The surface this antibody covers is mostly helical, with a patch of nonpolar and aromatic side chains, a cluster of positive charges, and nearby loops bearing polar and acidic groups. It belongs to an HTH cro/C1-type domain-containing protein.

Target sequence: MNIKNQTQDRQQILIDLYMQYLLNEITLGQLLAYLRKNILSMSQEQYANLVGISRRTLTDIEQDKGKLTQSVLDKVFKPLGLKAGLVPTHEHIVKKIIKPLE

Starting antibody Fv: VH: EVQLVESGGGLVQPGGSLRLSCAASGFYIQVDALNWVRQAPGKGLEWVGEIDNNDDEITTHYAESVKGRFTISRDDSKNSLYLQMNSLKTEDTAVYYCARQVKRKSSSGHISKFFDPWGQGTTVTVSS VL: DIVMTQTPLSLSVTPGQPASISCKSSQSVKDSDGNTYLNWVLQKPGQSPQRLIYEVSKRFSGVPDRFSGSGSGTDFTLKISRVEAEDVGVYYCMQLVGLATFGQGTKLEIK

Every structure and binding outcome here is a prediction, with no laboratory measurement behind it. Residues are numbered sequentially along each chain, not by an antibody scheme. Each variant is made from, and compared with, the best design so far, called the parent.

## Variant 1

Heavy-chain Asn53 hydrogen-bonds to target Lys37, while heavy-chain Lys105 grazes target Asn24 and Thr27. How would you describe the impact of Asn53 to Ser with Lys105 to Ile?

Result: Negative, by prediction, so the parent stays. No reliable pose emerges to show which change is responsible, though serine may be too short to reach Lys37.

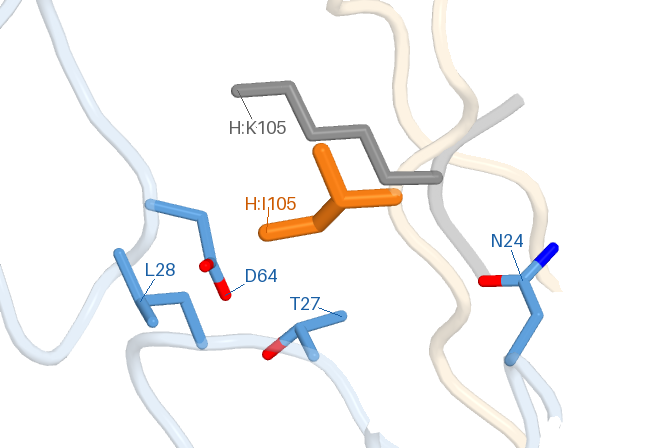
Heavy-chain Lys105 to Ile is laid onto the parent's pose, with the old side chain gray, the new one orange, and target Asn24, Thr27 and Asp64 blue. The close-ups each come from a single predicted structure, whose polar contacts are dashed; the discussion ignores those that don't recur across predictions.

## Variant 2

Heavy-chain Asp56 forms salt bridges with target Arg36 and Arg55, and heavy-chain Arg104 lies against target Asn24 and Glu25. Following Asp56 to Gly and Arg104 to Gly, how does the binder compare with the parent?

Result: It is predicted to bind worse and is dropped. Its placement is uncertain, but glycine cannot replace either side chain's contacts, which plausibly explains the loss.

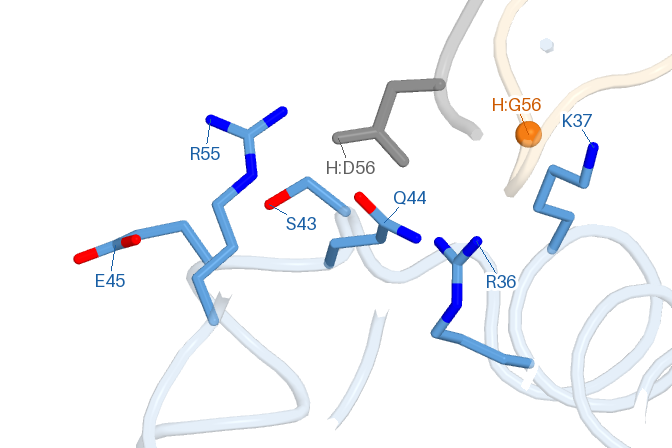
Heavy-chain Asp56 to Gly is laid onto the parent's pose near target Arg36, Gln44 and Arg55.

## Variant 3

Heavy-chain Lys105 still only brushes target Asn24 and Thr27. Should Lys105 to Arg be avoided?

Result: No, it boosts predicted binding and gives a new parent. The backbone of Arg105 hydrogen-bonds to Asn24, while heavy-chain Arg104 loses its own bond to that residue. This trade does not clearly explain the gain.

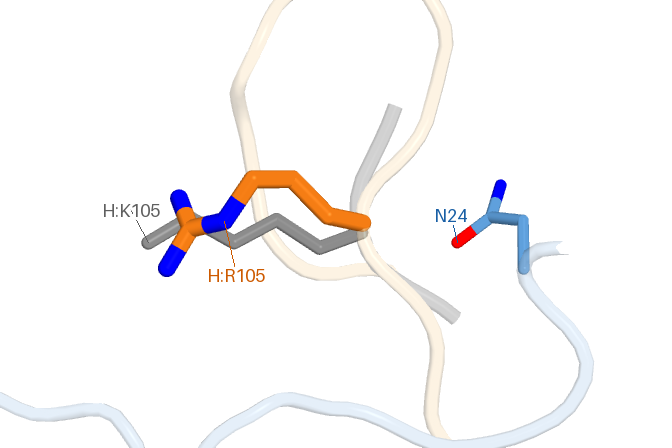
Heavy-chain Lys105 to Arg appears beside target Asn24.

## Variant 4

Heavy-chain Tyr28 hydrogen-bonds to target Asp16 and rests on Leu17 and Tyr34. Heavy-chain Gln30 also meets Tyr34, heavy-chain Asn53 now just skims target Lys37, and heavy-chain Arg104 contacts target Asn24. Do Tyr28 to Val, Gln30 to Tyr, Asn53 to Tyr and Arg104 to Asn do anything to binding?

Result: Yes, they are predicted to weaken it greatly, and none is kept. There is no dependable pose. Valine lacks tyrosine's reach and hydroxyl, but any of the four changes could contribute.

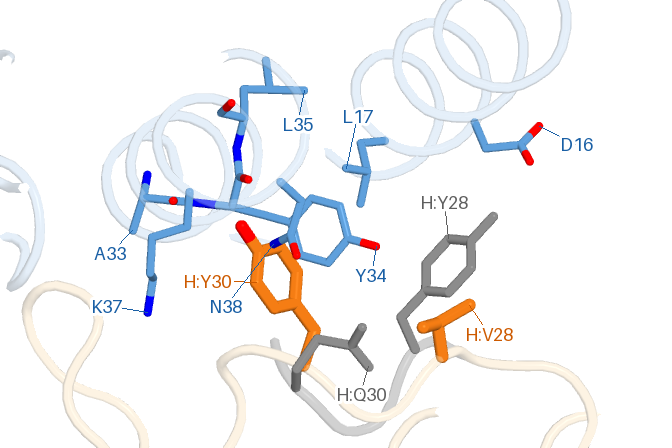
Heavy-chain Tyr28 to Val and Gln30 to Tyr are laid onto the parent's pose near target Asp16, Leu17 and Tyr34.

## Variant 5

In CDR-H2, heavy-chain Asp55 hydrogen-bonds to target Gln44 and Gln63 and, through its backbone, to Lys37. What impact would you expect from Asp55 to Gly?

Result: A positive one, as computed, and it is carried forward. Only the backbone bond to Lys37 survives. Glycine may let the loop turn with less strain, or spare it the cost of stripping water from a carboxylate.

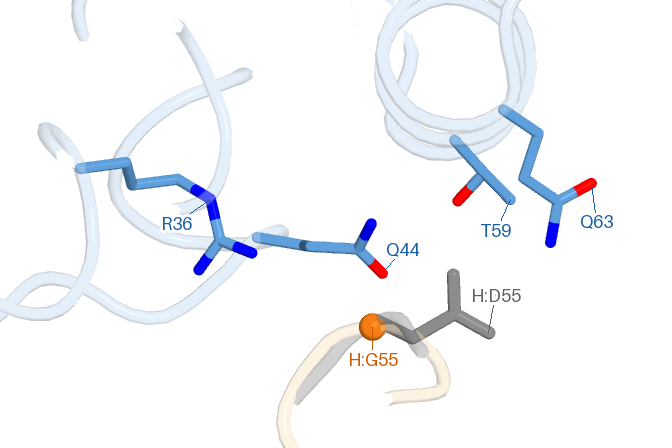
Heavy-chain Asp55 to Gly is shown with target Arg36, Gln44 and Gln63.

## Variant 6

Heavy-chain Tyr28 sits against target Asp16, Leu17 and Tyr34, and light-chain Asp33 hydrogen-bonds to the backbone of target Gly66. After Tyr28 to Lys and Asp33 to Tyr, how does binding compare?

Result: It is predicted to be comparable, so the parent stays. Lys28 keeps only a faint contact with Tyr34, while Tyr33 settles against target Lys65 and Gly66. A loss at one site may offset a gain at the other.

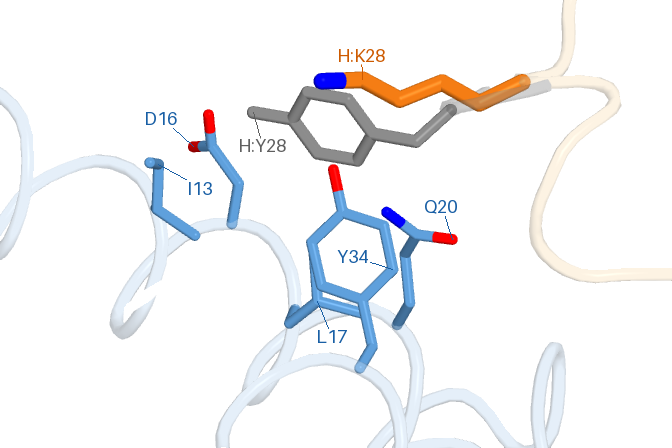
Heavy-chain Tyr28 to Lys is shown with target Asp16, Leu17 and Tyr34.

## Variant 7

Heavy-chain Asn54 scarcely reaches target Gln63, and heavy-chain Arg105 bonds through its backbone to target Asn24. Should Asn54 to Glu with Arg105 to Lys be avoided?

Result: Not necessarily; the pair is modelled as neutral, though not kept. Glu54 finds no lasting contact, and Lys105 retains the backbone bond, which evidently does not require arginine.

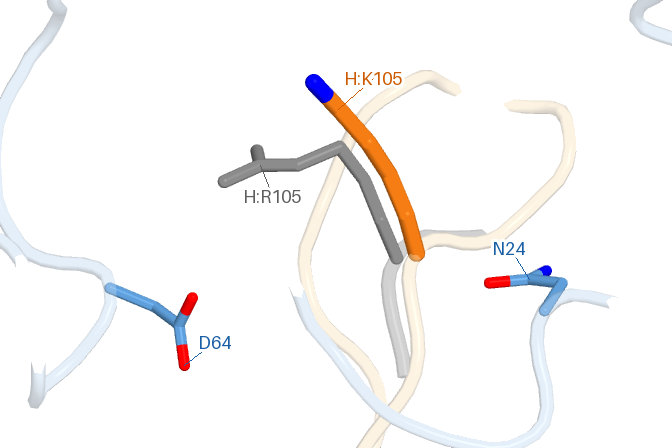
Heavy-chain Arg105 to Lys appears with target Asn24 and Asp64.

## Variant 8

Heavy-chain Leu34 has no stable contact with the target, while heavy-chain Ile111, in CDR-H3, leans on target Asp64. Do Leu34 to Met and Ile111 to Leu affect binding at all?

Result: Yes, they strengthen predicted binding, and both are kept. Met34 stays off the target and Leu111 still meets Asp64. Heavy-chain Gln30 gains a hydrogen bond to target Asn38, while heavy-chain Lys103 loses some contact with target Gln63 and Asp64. The loops may settle differently, but neither change can be credited alone.

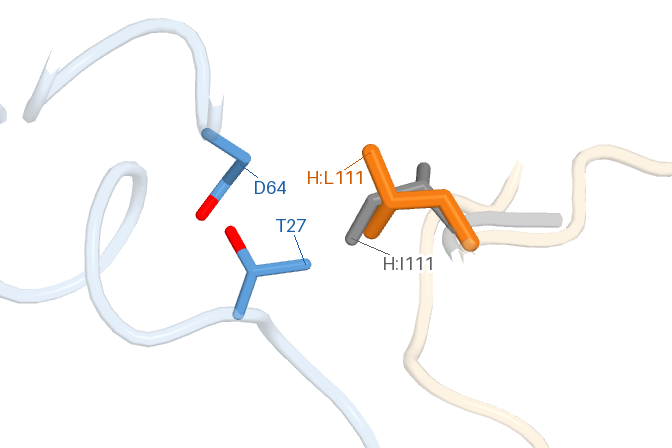
Heavy-chain Ile111 to Leu appears with target Thr27 and Asp64.

## Variant 9

Heavy-chain Lys103 lies along target Thr27 and Gln30 and forms a salt bridge with Asp64; heavy-chain Arg105 bonds to target Asn24. How would you describe the impact of Lys103 to Thr with Arg105 to Thr?

Result: Strongly negative, by prediction, so the parent stays. No trustworthy pose is found. Removing two positive charges near Asp64, including its salt-bridge partner, is a likely cause.

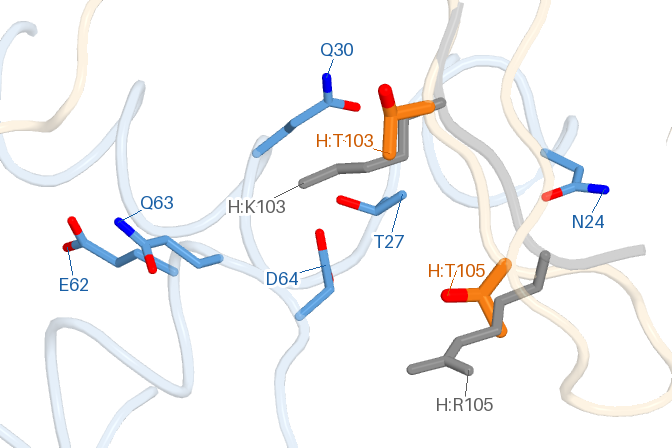
Heavy-chain Lys103 to Thr and Arg105 to Thr are laid onto the parent's pose near target Asn24, Thr27 and Asp64.

## Variant 10

In CDR-L1, light-chain Lys30 makes no steady target contact, and light-chain Asp33 bonds to target Gly66. Following Lys30 to Glu and Asp33 to Tyr, how does the binder compare?

Result: It is expected to bind about as well, and the parent stands. Glu30 remains unengaged, and Tyr33 again covers target Lys65 and Gly66, perhaps an even exchange of a hydrogen bond for packing.

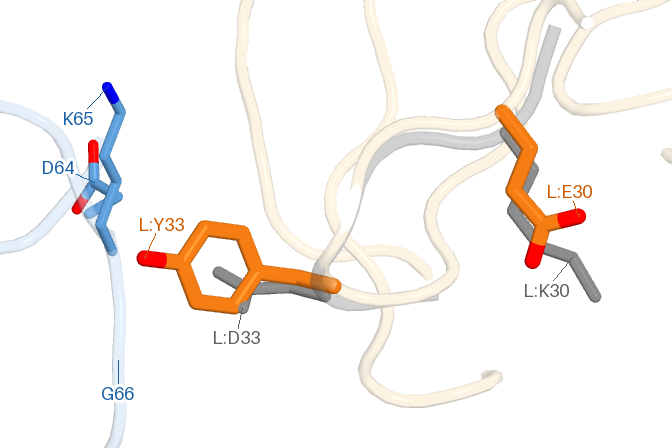
Light-chain Asp33 to Tyr and Lys30 to Glu are shown with target Asp64, Lys65 and Gly66.

## Variant 11

Heavy-chain Asn53 hardly touches target Lys37, and light-chain Asp33 still bonds to target Gly66. Should you avoid Asn53 to Asp with Asp33 to Tyr?

Result: No, predicted binding improves, and both join the parent. Asp53 forms a salt bridge with Lys37, and Tyr33 rests on target Lys65. Since Tyr33 appears in two neutral variants, the new charge pair is the likelier cause, although it is not tested alone.

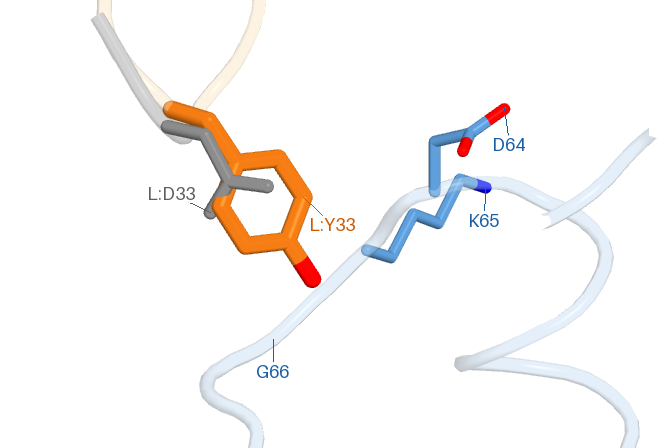
Light-chain Asp33 to Tyr is shown with target Asp64, Lys65 and Gly66.

## Variant 12

In CDR-H1, heavy-chain Tyr28 combines a hydrogen bond to target Asp16 with packing against Leu17 and Tyr34. Does Tyr28 to Trp do anything to binding?

Result: Yes, it weakens computed binding and is discarded. Tryptophan keeps the packing and also reaches target Ile13, but the Asp16 bond disappears, and heavy-chain Gln30 switches its hydrogen bond from target Asn38 to Tyr34. Tyrosine's hydroxyl seems to be worth more than a larger ring.

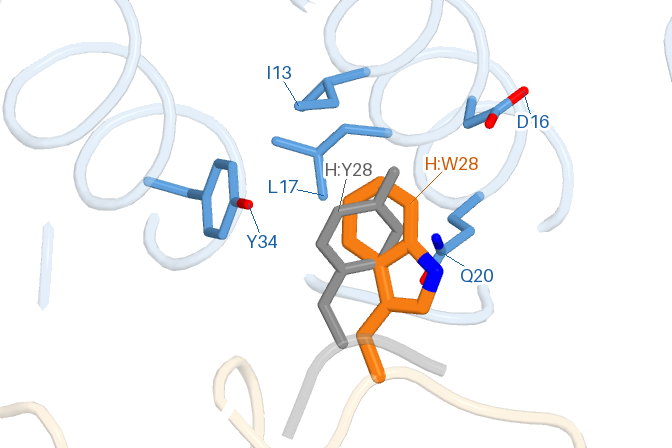
Heavy-chain Tyr28 to Trp appears with target Ile13, Asp16, Leu17 and Tyr34.

## Variant 13

Heavy-chain Asp32 and Asn54 hydrogen-bond to target Gln30 and Gln63, respectively, and heavy-chain Arg104 and Arg105 contact target Asn24. What is the impact of Asp32 to Pro, Asn54 to Glu, Arg104 to Gln and Arg105 to Ile?

Result: Negligible, by prediction, so the parent stays. The first two bonds vanish, but Gln104 and Ile105 preserve the Asn24 contacts. A new salt bridge between heavy-chain Arg100 and target Glu25 may help compensate.

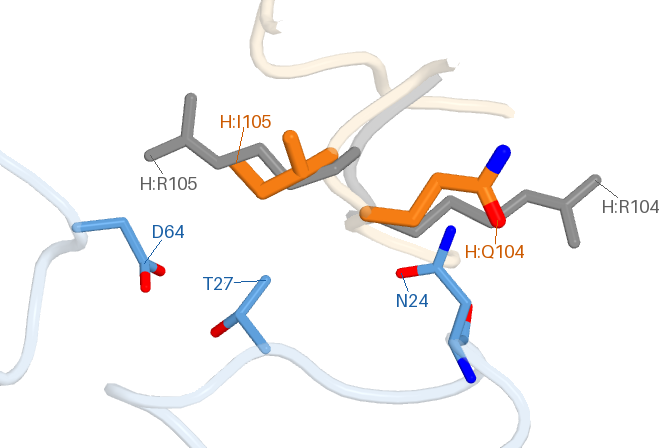
Heavy-chain Arg104 to Gln and Arg105 to Ile appear with target Asn24, Thr27 and Asp64.

## Variant 14

Heavy-chain Gln30 touches target Tyr34 and bonds to Asn38, while heavy-chain Leu111 abuts target Asp64. After Gln30 to Trp and Leu111 to Glu, how does binding compare?

Result: It is predicted to be far worse, and the pair is dropped. Without a reliable pose, the reasons are tentative: tryptophan may crowd the helix, and glutamate may repel Asp64.

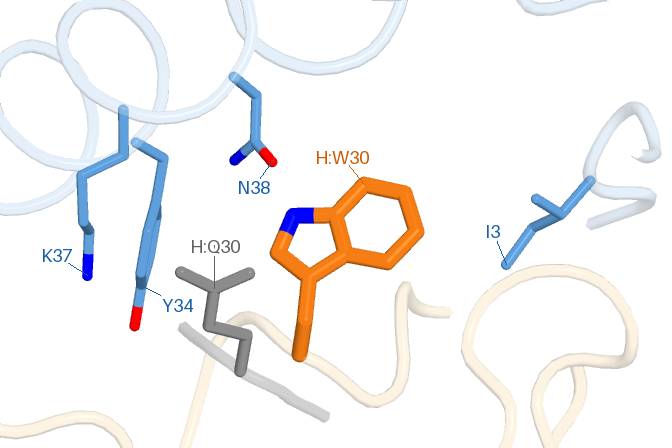
Heavy-chain Gln30 to Trp is laid onto the parent's pose near target Tyr34, Lys37 and Asn38.

## Variant 15

Heavy-chain Asp32 bonds to target Gln30, whereas heavy-chain Ile58 and Gln101 and light-chain Lys30 have no lasting target contacts. Should the combination of Asp32 to Pro, Ile58 to Thr, Gln101 to Met and Lys30 to Val be avoided?

Result: No, it boosts predicted binding and becomes the parent. Pro32 only grazes target Gln30 and the other three remain unengaged, so the contacts do not explain the gain. An effect on loop shape is possible.

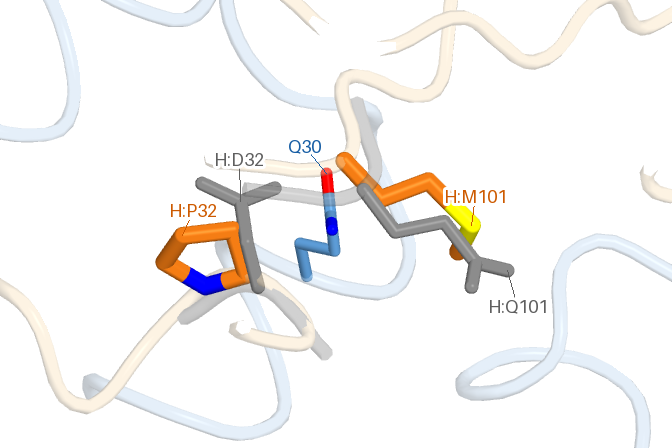
Heavy-chain Asp32 to Pro and Gln101 to Met are shown with target Gln30.

## Variant 16

Heavy-chain Arg104 rests on target Asn24, and heavy-chain His110 has no regular partner on the target. Do Arg104 to Gln and His110 to Thr alter binding at all?

Result: Not really; the prediction is neutral, and the parent stays. Gln104 keeps the packing and adds a hydrogen bond to the Asn24 backbone, while Thr110 gains no contact. The charge at position 104 appears dispensable.

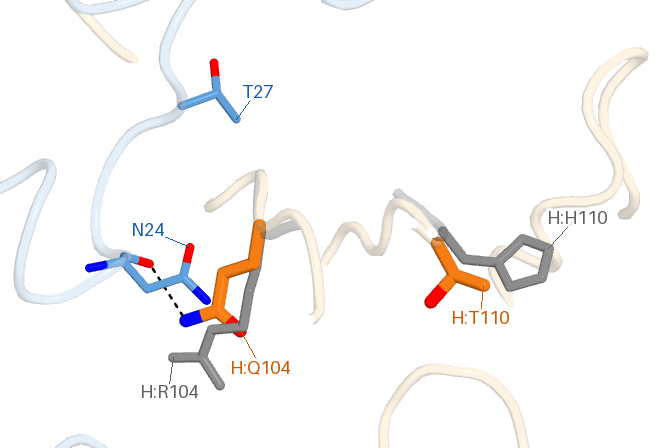
Heavy-chain Arg104 to Gln and His110 to Thr appear with target Asn24 and Thr27.

## Variant 17

Heavy-chain Phe27 brushes target Gln20, and heavy-chain Tyr28 nestles among target Ile13, Asp16, Leu17 and Tyr34. How would you describe the impact of Phe27 to Asn with Tyr28 to Glu?

Result: Strongly negative, as modelled, so neither is kept. Both positions lose contact, the pose shifts, and heavy-chain Val31 leaves target Ile26 and Gln30. Glutamate probably suits neither Asp16 nor its nonpolar neighbours, and losing Phe27 may unsettle the loop.

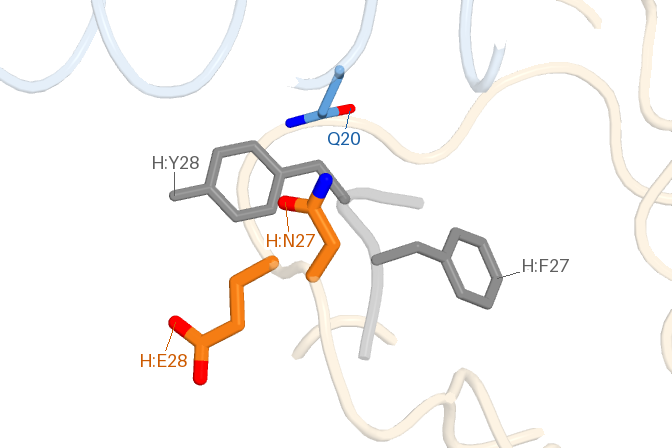
Heavy-chain Tyr28 to Glu and Phe27 to Asn are shown near target Gln20, with the parent laid onto the new pose.

## What this target wants

The best design is variant 15, predicted to bind far better than the start. It accumulates the changes from variants 3, 5, 8, 11 and 15.

Final sequence: VH: EVQLVESGGGLVQPGGSLRLSCAASGFYIQVPAMNWVRQAPGKGLEWVGEIDDNGDETTTHYAESVKGRFTISRDDSKNSLYLQMNSLKTEDTAVYYCARMVKRRSSSGHLSKFFDPWGQGTTVTVSS VL: DIVMTQTPLSLSVTPGQPASISCKSSQSVVDSYGNTYLNWVLQKPGQSPQRLIYEVSKRFSGVPDRFSGSGSGTDFTLKISRVEAEDVGVYYCMQLVGLATFGQGTKLEIK

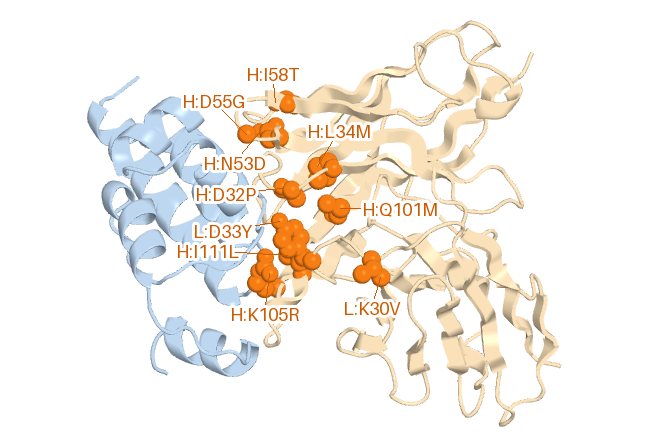
The final complex shows the target in pale blue, the binder in pale orange, and side chains that differ from the start as orange spheres.

The predictions favor an interface carried by the three heavy-chain loops. In the first, heavy-chain Tyr28 supplies a ring for the nonpolar patch and a hydroxyl for target Asp16. Beside it, compact, nonpolar heavy-chain Val31 and polar heavy-chain Gln30 meet target Tyr34.

In the second loop, they favor acidic heavy-chain Asp53 and Asp56 facing target Lys37, Arg36 and Arg55, with glycine at heavy-chain position 55. In the third, they favor positive heavy-chain Lys103 and nonpolar Leu111 at target Asp64. Arginine is preferred at heavy-chain position 105, although 104 and 105 tolerate some substitutions. Light-chain Tyr33 adds packing against target Lys65.

The predictions disfavor tryptophan at heavy-chain position 28. They also disfavor variants that remove the salt-bridging side chains, put acid at heavy-chain 28 or 111, or put a bulky ring at heavy-chain 30, though each of those changes is seen only in combination with others.